How does an antibody grip a surface made largely of charged, polar and small residues? This site on a DUF2850 domain-containing protein from Pseudomonadota mixes acids and lysines across loops and strands, with few large hydrophobic groups to hold.

Target sequence: MIKKQSGNASSQFLLWLLVLVNTAGIAYYYYNTEIKAKQIPNLVGTWSGVNLTVSDEKGYKTWDDKTVTITEQQDRRFRGTFTYADGTKNFFGVIYPDNKSFTWVSTPSHGFVHGRILDDNTIGTCYVETWEHATAGCATLSRQK

Starting antibody Fv: VH: QVQLQESGPGLVKPSETLSLTCTVSGFSVSGYFLHWVRQAPGKGLEWLGVITNGGTAKYNTPFTSRLTISVDTSKNQFSLKLSSVTAADTAVYYCARLSDEAFVHWGQGTLVTVSS VL: EIVLTQSPDFQSVTPKEKVTITCRASQSVTFNLHWYQQKPDQSPKLLIKHVDVLASGIPSRFSGSGSGTDFTLTINSLEAEDAATYYCQQRRITTATFGQGTKLEIK

Structure prediction before any mutation:
């Protein structure tokens, strides 16, 4: 009984089907572990929480009405506003390449924010300013619905 | 330096509209919430309302039907209109701005008398 | 609506004495309470911001205390120039309310 060395059409079909299934499995794994994990977080929304500050002028204070609104985001770059009793300030920020941290500056201001993305609905922000009055403060902000 | 200055007619007839303008310098009206406060002769301070830098106004409850606050960013001014005035609306009217969350900046005030 | 009630409405005081003025809010204002001084025919002047922080240029004889609903303005050693009307004021982000005022006169 002599066997052909080459496969027949049925054997080649089964080989191609196995390659397709494995390729689909590899593509699914790669999407879930590499691409999705590297997606830039979307920070657009309104965020509010308690702000704890310390400064040379005011000492230790708690502010229970900190609210910021991120209105636009383009790739890692975002902008927004925050409102306080005097008025509304604009801020402009960037998400770090690690997708876990960000920073922003505002105008008018002589300070900046360092922040961390804690989860989809929670960010931590710390403000520092050295001129004219030294101020540091941190808030854990929750996304509002 | 931040300055605010009220201007407008000092005498208004009953039932007419009181109209005042605040001209500011040292800052842009587009950056701040801008307030009106009044004081009847011999009486205390009464907060009237505010215009936000987005153009939305909020008014003290007794004035919601009669009071309009507006802003003109091209002239760096904001204005007050109080309709259907009576003698009870005779007061010194102040425009004011906050700094560090408190009323630091006040105009000199302008007396408006409502009389026939 | 937050109502601020000052006490007393009027007080005649002797120079060098300690004066205490109170302000009670109808609901908590946390630290969003400020004090103003107004002399006849003048605009109000900020004395104390955020309960206990002296405004720029205000003499150290003025002090503030309290939290929540009960606040106090203290003039530790009254001077003749302190004869004026004093107002407490609370604010929310956009809105504000003044107390009815406390007039101080010199004996």
């Amino acid at each position: 009984m002599i066997k052909k060395q080459s496969g027949n059409a049925s054997s080649q079909f089964l080989l191609w089907l196995l390659v397709l299934v494995n390729t689909a499995g590899i593509a699914y794994y790669y999407y879930n572990t590499e691409i999705k994990a590297k997606q830039i977080p979307n920070l657009v929304g309104t965020w509010s929480g308690v702000n704890l500050t310390v400064s040379d002028e005011k000492g230790y204070k708690t502010w229970d009405d900190k609210t910021v609104t991120i209105t636009e985001q383009q790739d890692r770059r975002f902008r927004g506003t925050f409102t306080y009793a005097d008025g509304t300030k604009n801020f402009f920020g960037v998400i770090y390449p690690d997708n876990k941290s960000f920073t922003w500056v505002s105008t008018p201001s002589h300070g900046f924010v360092h922040g961390r993305i804690l989860d989809d609905n929670t960010i931590g922000t710390c403000y520092v300013e050295t001129w004219e009055h030294a101020t540091a403060g941190c808030a854990t902000l929750s996304r509002q619905k | 330096q931040v300055q605010l200055q009220e201007s407008g007619p000092g005498l208004v007839k009953p039932s007419e509209t009181l109209s005042l303008t605040c001209t500011v310098s040292g800052f842009s009206v587009s950056g701040y919430f801008l307030h009106w406060v009044r004081q009847a002769p011999g009486k205390g301070l009464e907060w009237l309302g505010v215009i936000t830098n987005g153009g939305t106004a909020k008014y003290n409850t007794p004035f919601t039907s009669r009071l309009t606050i507006s802003v003109d960013t091209s002239k760096n001014q904001f204005s007050l209109k109080l309709s259907s005035v009576t003698a009870a609306d005779t007061a010194v009217y102040y425009c004011a701005r906050l700094s560090d969350e408190a009323f630091v900046h006040w105009g000199q005030g302008t007396l408006v008398t409502v009389s026939s | 609506e937050i109502v601020l009630t000052q006490s007393p409405d009027f007080q005649s005081v002797t120079p060098k004495e300690k004066v205490t003025i109170t302000c009670r809010a109808s609901q908590s204002v946390t630290f969003n309470l400020h004090w103003y001084q107004q002399k006849p025919d003048q605009s109000p002047k900020l004395l104390i911001k955020h309960v206990d922080v002296l405004a720029s240029g205000i003499p150290s004889r003025f002090s503030g205390s309290g939290s929540g609903t009960d606040f106090t303005l203290t003039i530790n050693s009254l001077e003749a120039e302190d004869a004026a009307t004093y107002y407490c004021q609370q604010r929310r982000i956009t809105t504000a309310t003044f107390g009815q005022g406390t007039k101080l006169e010199i004996k």

Numbering is sequential along each chain, and binder residues carry VH or VL. Initially, VH surrounds the target loop around D86, while VL reaches target E57, K58, K61 and W63. Each trial alters the template, the best design so far. All structures and binding outcomes here are computed by a model rather than measured.

## Trial 1

What does VH E101I with VL I93W do?

Prediction: The variant is less likely to bind, by the model. In the template, VH E101 lies against target A85 and bonds to D86 through its backbone, while VL I93 grazes target D65 and A85. The variant cannot be placed reliably, so its contacts are unknown.

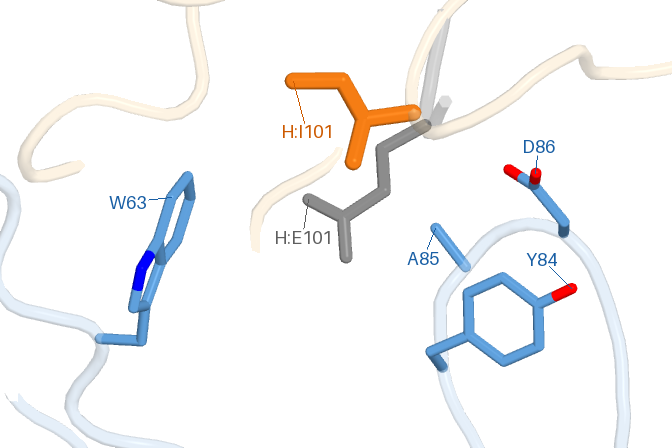
VH E101I is overlaid on the template pose near target W63, A85 and D86, with the old side chain gray, the new orange and target residues blue. Here and below, any dashes link polar atoms that lie close in one sampled model; the description keeps to bonds found in a majority of the models.

## Trial 2

How does VH G31D/N53T fare?

Prediction: It is predicted to bind more tightly and becomes the template. VH G31 only brushes the target, whereas VH D31 forms a backbone-to-backbone hydrogen bond with target T88. VH T53 gives up asparagine's bond to that residue's backbone, keeps the side-chain bond and adds packing. Either change could be responsible.

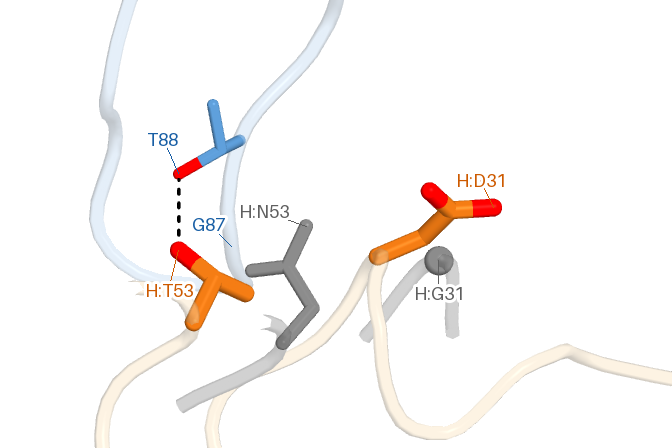
VH G31D/N53T appears beside target G87 and T88.

## Trial 3

What follows from VH L98D/E101R?

Prediction: Much weaker binding is expected, and no dependable pose emerges. Both original residues contact target A85 and D86. Replacing leucine with an acid beside that aspartate plausibly trades packing for repulsion, though the arginine may also contribute.

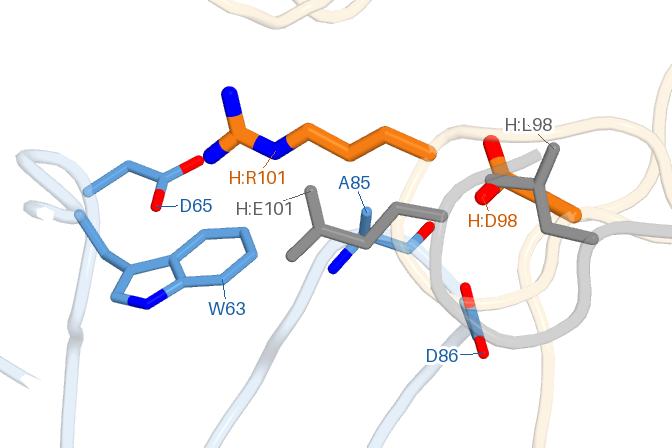
VH L98D/E101R is overlaid on the template pose near target W63, D65, A85 and D86.

## Trial 4

Does VL R91L matter?

Prediction: Modelled binding is about the same, and the template stays. Arginine rests against target A85, which leucine hardly reaches, and some packing on target W63 and K58 disappears elsewhere. The positive charge appears dispensable.

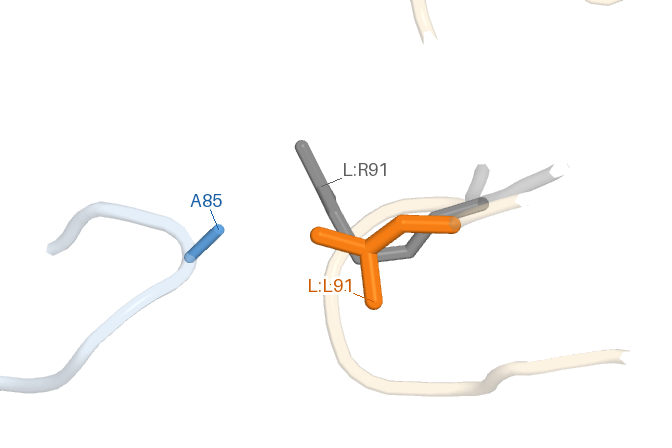
VL R91L is shown with target A85.

## Trial 5

What about VH A57P?

Prediction: The model finds binding about equally likely, so the change is not kept. Neither residue makes a lasting target contact. VL F31 loses its packing against target T62 and W63, at no evident cost.

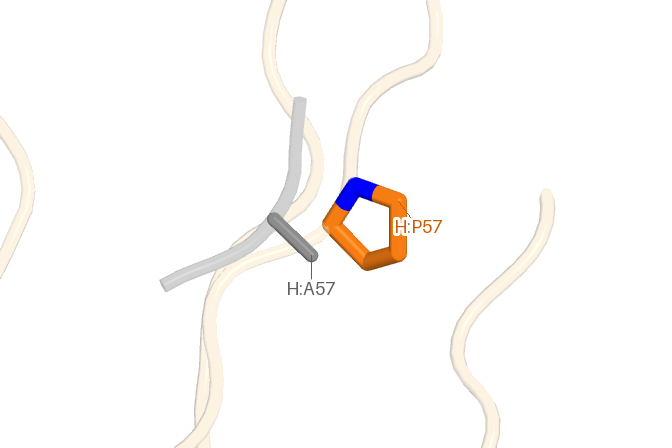
VH A57P is shown with no target residue close enough to draw.

## Trial 6

How does VH D31Y combine with VL K49Y?

Prediction: The pair is far less likely to bind, by the model. VH D31 has a backbone bond to target T88, and VL K49 forms a salt bridge with target E57, despite nearby K58. Losing that bridge or adding bulk could matter, but the new arrangement is uncertain.

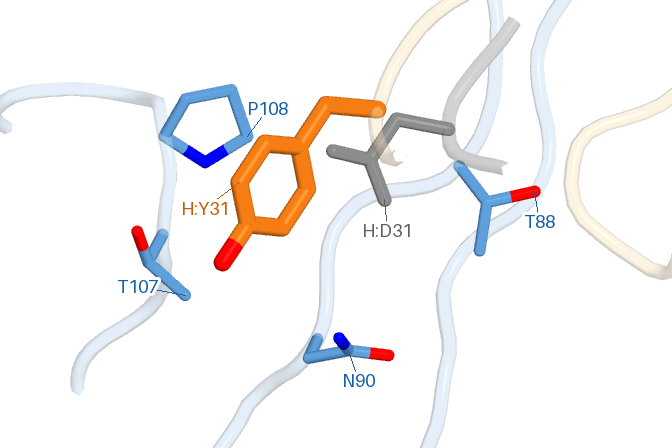
VH D31Y appears with target T88, N90, T107 and P108.

## Trial 7

What is the effect of VH D31S/F33G?

Prediction: Computed binding weakens sharply, with no trustworthy pose. In the template, VH F33 covers target T83 and A85 through G87, and its backbone bonds to D86. Glycine removes the ring and may loosen that backbone. The serine's share cannot be separated.

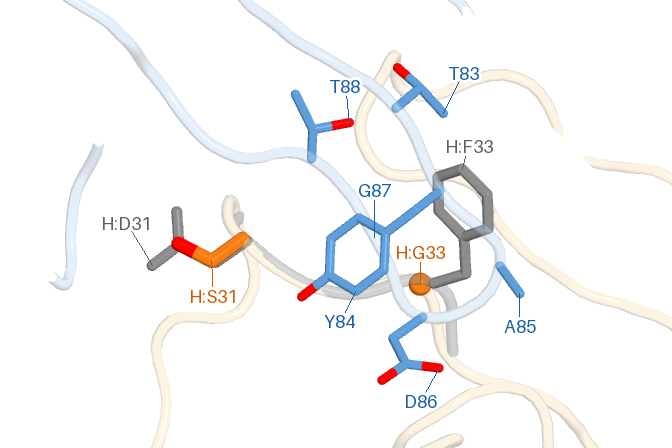
VH D31S/F33G is overlaid on the template pose beside target T83 through T88.

## Trial 8

What does VL H50Q do on its own?

Prediction: It is predicted to bind much more weakly. Histidine sits against target K58 and W63, and the glutamine variant has no reliable placement. A flat ring probably fits these neighbours in a way that a flexible amide cannot.

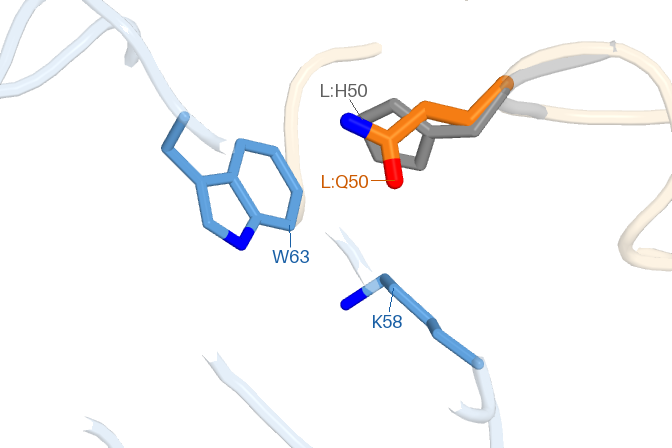
VL H50Q is overlaid on the template pose near target K58 and W63.

## Trial 9

How does VH T53Y/L98Y compare?

Prediction: By the model, binding becomes much less likely. VH T53 bonds to target T88, and VH L98 nestles against target A85 and D86. Tyrosines may crowd these close contacts, although there is no credible pose to confirm it.

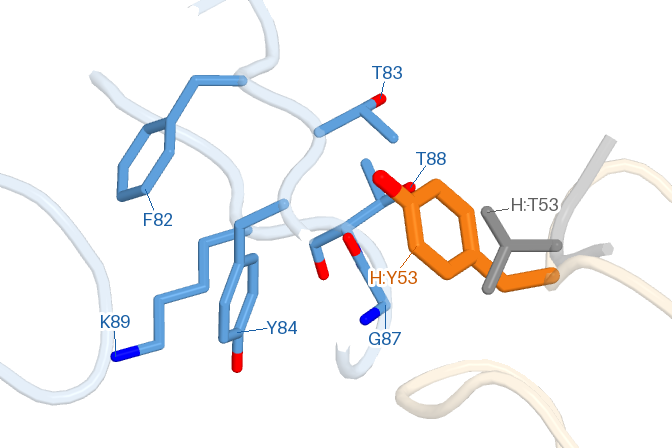
VH T53Y is overlaid on the template pose near target T83, G87 and T88.

## Trial 10

What happens with VH Y32R/L98Y?

Prediction: Far weaker binding is predicted, and the geometry is unresolved. Both original side chains press against target D86. VH L98Y features in this loss and the previous one, suggesting limited room, but neither trial isolates it.

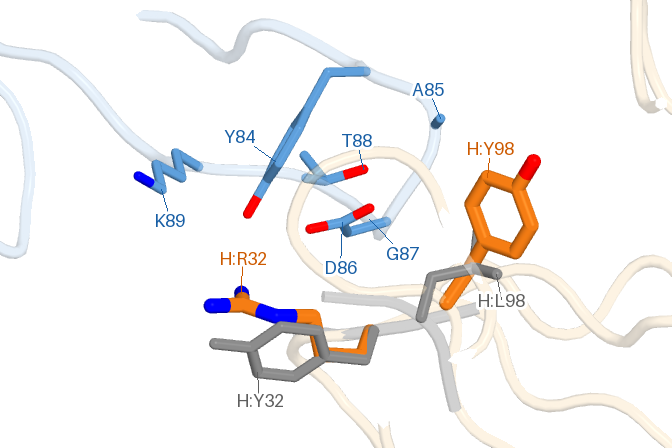
VH Y32R/L98Y is overlaid on the template pose beside target Y84 through K89.

## Trial 11

What comes of VH E101D with VL F31S?

Prediction: The pair is expected to bind more weakly. The shorter VH D101 still touches target A85 but loses W63 packing and the D86 hydrogen bond, placing its charge near that aspartate. VL S31 replaces phenylalanine's packing on target T62 with a bond to its backbone, and touches K61 and W63. Acid repulsion may outweigh the new bond.

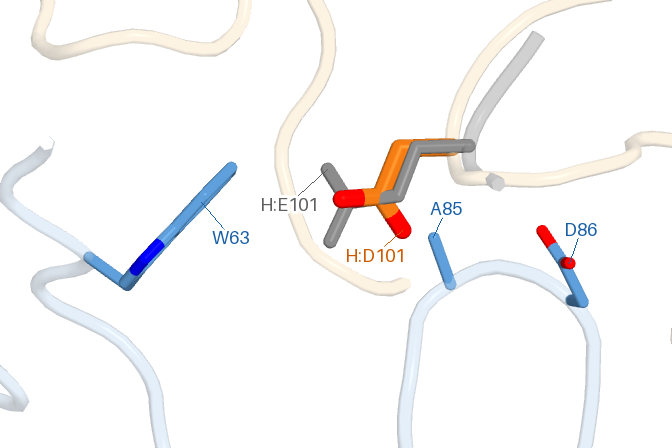
VH E101D is shown with target W63, A85 and D86.

## Trial 12

Where does VH D31S/F33W lead?

Prediction: The model rates it much less likely to bind and cannot settle on a pose. Tryptophan may be too large for phenylalanine's seat on the target D86 loop. However, VH D31S is also present in trial 7 and could contribute to both losses.

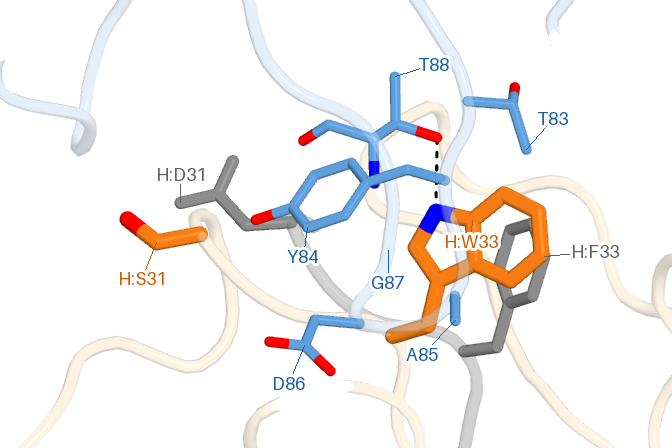
VH D31S/F33W appears beside target T83 through T88.

## Trial 13

How does VL F31S/R91L perform?

Prediction: Tighter binding is predicted, and both changes enter the template. Where phenylalanine only packs, VL S31 bonds to the target T62 backbone through both its hydroxyl and its own backbone, while touching K61 and W63. VL L91 keeps contact with target A85, though VH D31 loses its bond to target T88. Since VL R91L alone is neutral, serine's fit against the strand is the likelier cause.

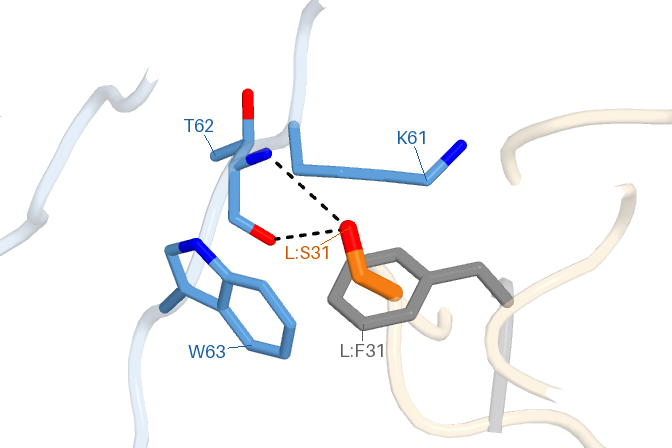
VL F31S is shown with target K61, T62 and W63.

## Trial 14

What does VH T53N with VL S31D bring?

Prediction: Binding is less likely, by the model. VH N53 retains a hydrogen bond to target T88. VL D31 gains a salt bridge with target K61 but loses serine's packing and bonds to T62, suggesting that charge pairing is a poor substitute here.

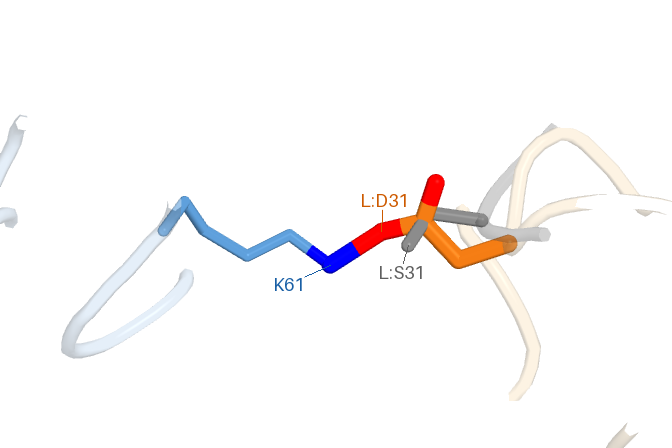
VL S31D appears near target K61, with the template overlaid on the new pose.

## Trial 15

What is the result of VH L98P?

Prediction: It is predicted to bind more tightly and is carried forward. Proline keeps leucine's contact with target D86 but releases A85. Elsewhere, VL N32 gains packing on target W63, and VL R92 and I93 engage target D65, while hydrogen bonds from VH T53 and VL T30 disappear. The compact, rigid residue may let VL settle differently against the target.

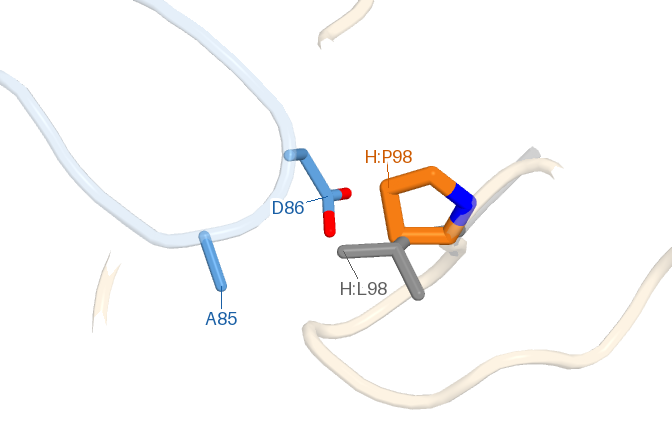
VH L98P is shown with target A85 and D86.

## Trial 16

How does VH S99N with VL S31Y fare?

Prediction: Modelled binding is weaker. Either residue at VH position 99 only skims target D86. VL Y31 lies along target K61, T62 and W63 without serine's hydrogen bonds, whose loss probably explains the decline.

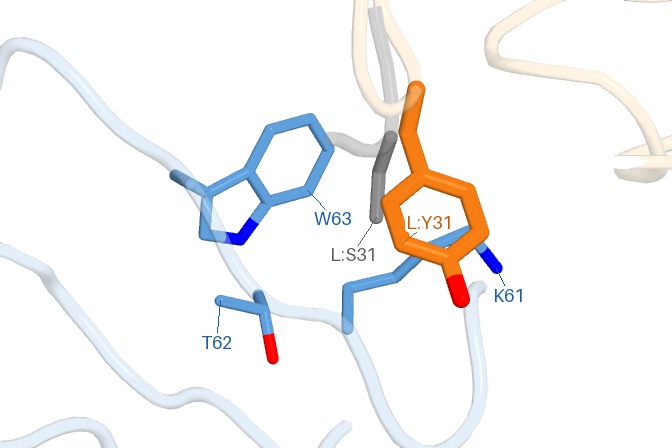
VL S31Y appears beside target K61, T62 and W63.

## Trial 17

What happens when VH E101D joins VL S31F?

Prediction: The variant is far less likely to bind, by the model. VH D101 bonds to target A85 and D86, but loses glutamate's K66 salt bridge and Y84 packing, and its charge approaches D86. VL F31 packs against target T62 without serine's bonds. Both changes plausibly contribute.

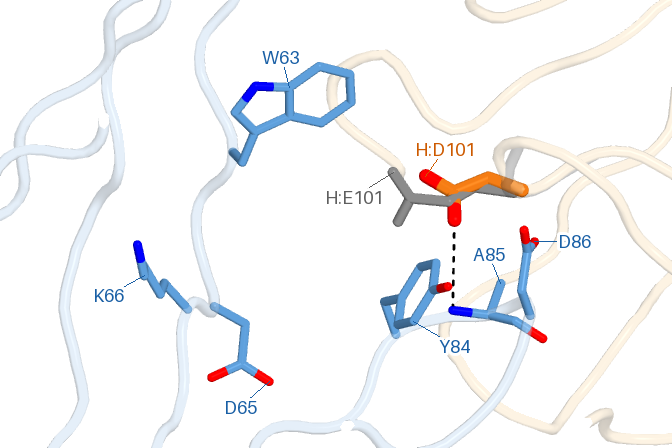
VH E101D is shown with target K66, Y84, A85 and D86.

## What does this target want?

The best design comes from trial 15 and carries VH G31D/N53T/L98P and VL F31S/R91L. It is predicted to bind much more tightly than the start, with a confidently modelled interface.

Final sequence: VH: QVQLQESGPGLVKPSETLSLTCTVSGFSVSDYFLHWVRQAPGKGLEWLGVITTGGTAKYNTPFTSRLTISVDTSKNQFSLKLSSVTAADTAVYYCARPSDEAFVHWGQGTLVTVSS VL: EIVLTQSPDFQSVTPKEKVTITCRASQSVTSNLHWYQQKPDQSPKLLIKHVDVLASGIPSRFSGSGSGTDFTLTINSLEAEDAATYYCQQLRITTATFGQGTKLEIK

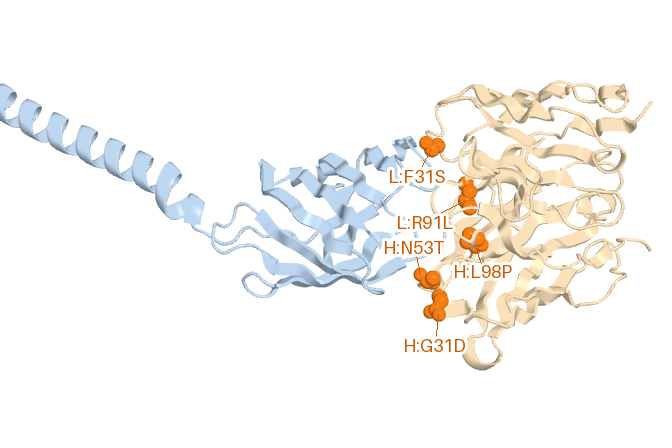
The final complex shows the target in pale blue and the binder in pale orange, with changed side chains as orange spheres.

The predictions favor enclosing the target D86 loop with aromatic VH Y32 and F33, compact VH P98, and backbone hydrogen bonds from VH F33, D100 and E101. Along the target strand, they favor a small hydroxyl side chain at VL 31 to bond with target T62, and the VL H50 ring against target W63 and K58.

Complementary charges surround these contacts: VH D100 and E101 pair with target K58 and K66, while VL K49, D52 and R92 pair with target E57, K61 and D64.

The clearest change to avoid is VL H50Q. With less certainty, because the changes come in pairs, the predictions also disfavor replacing VH F33 or E101, tyrosine or aspartate at VH 98, and an aromatic or acidic residue at VL 31.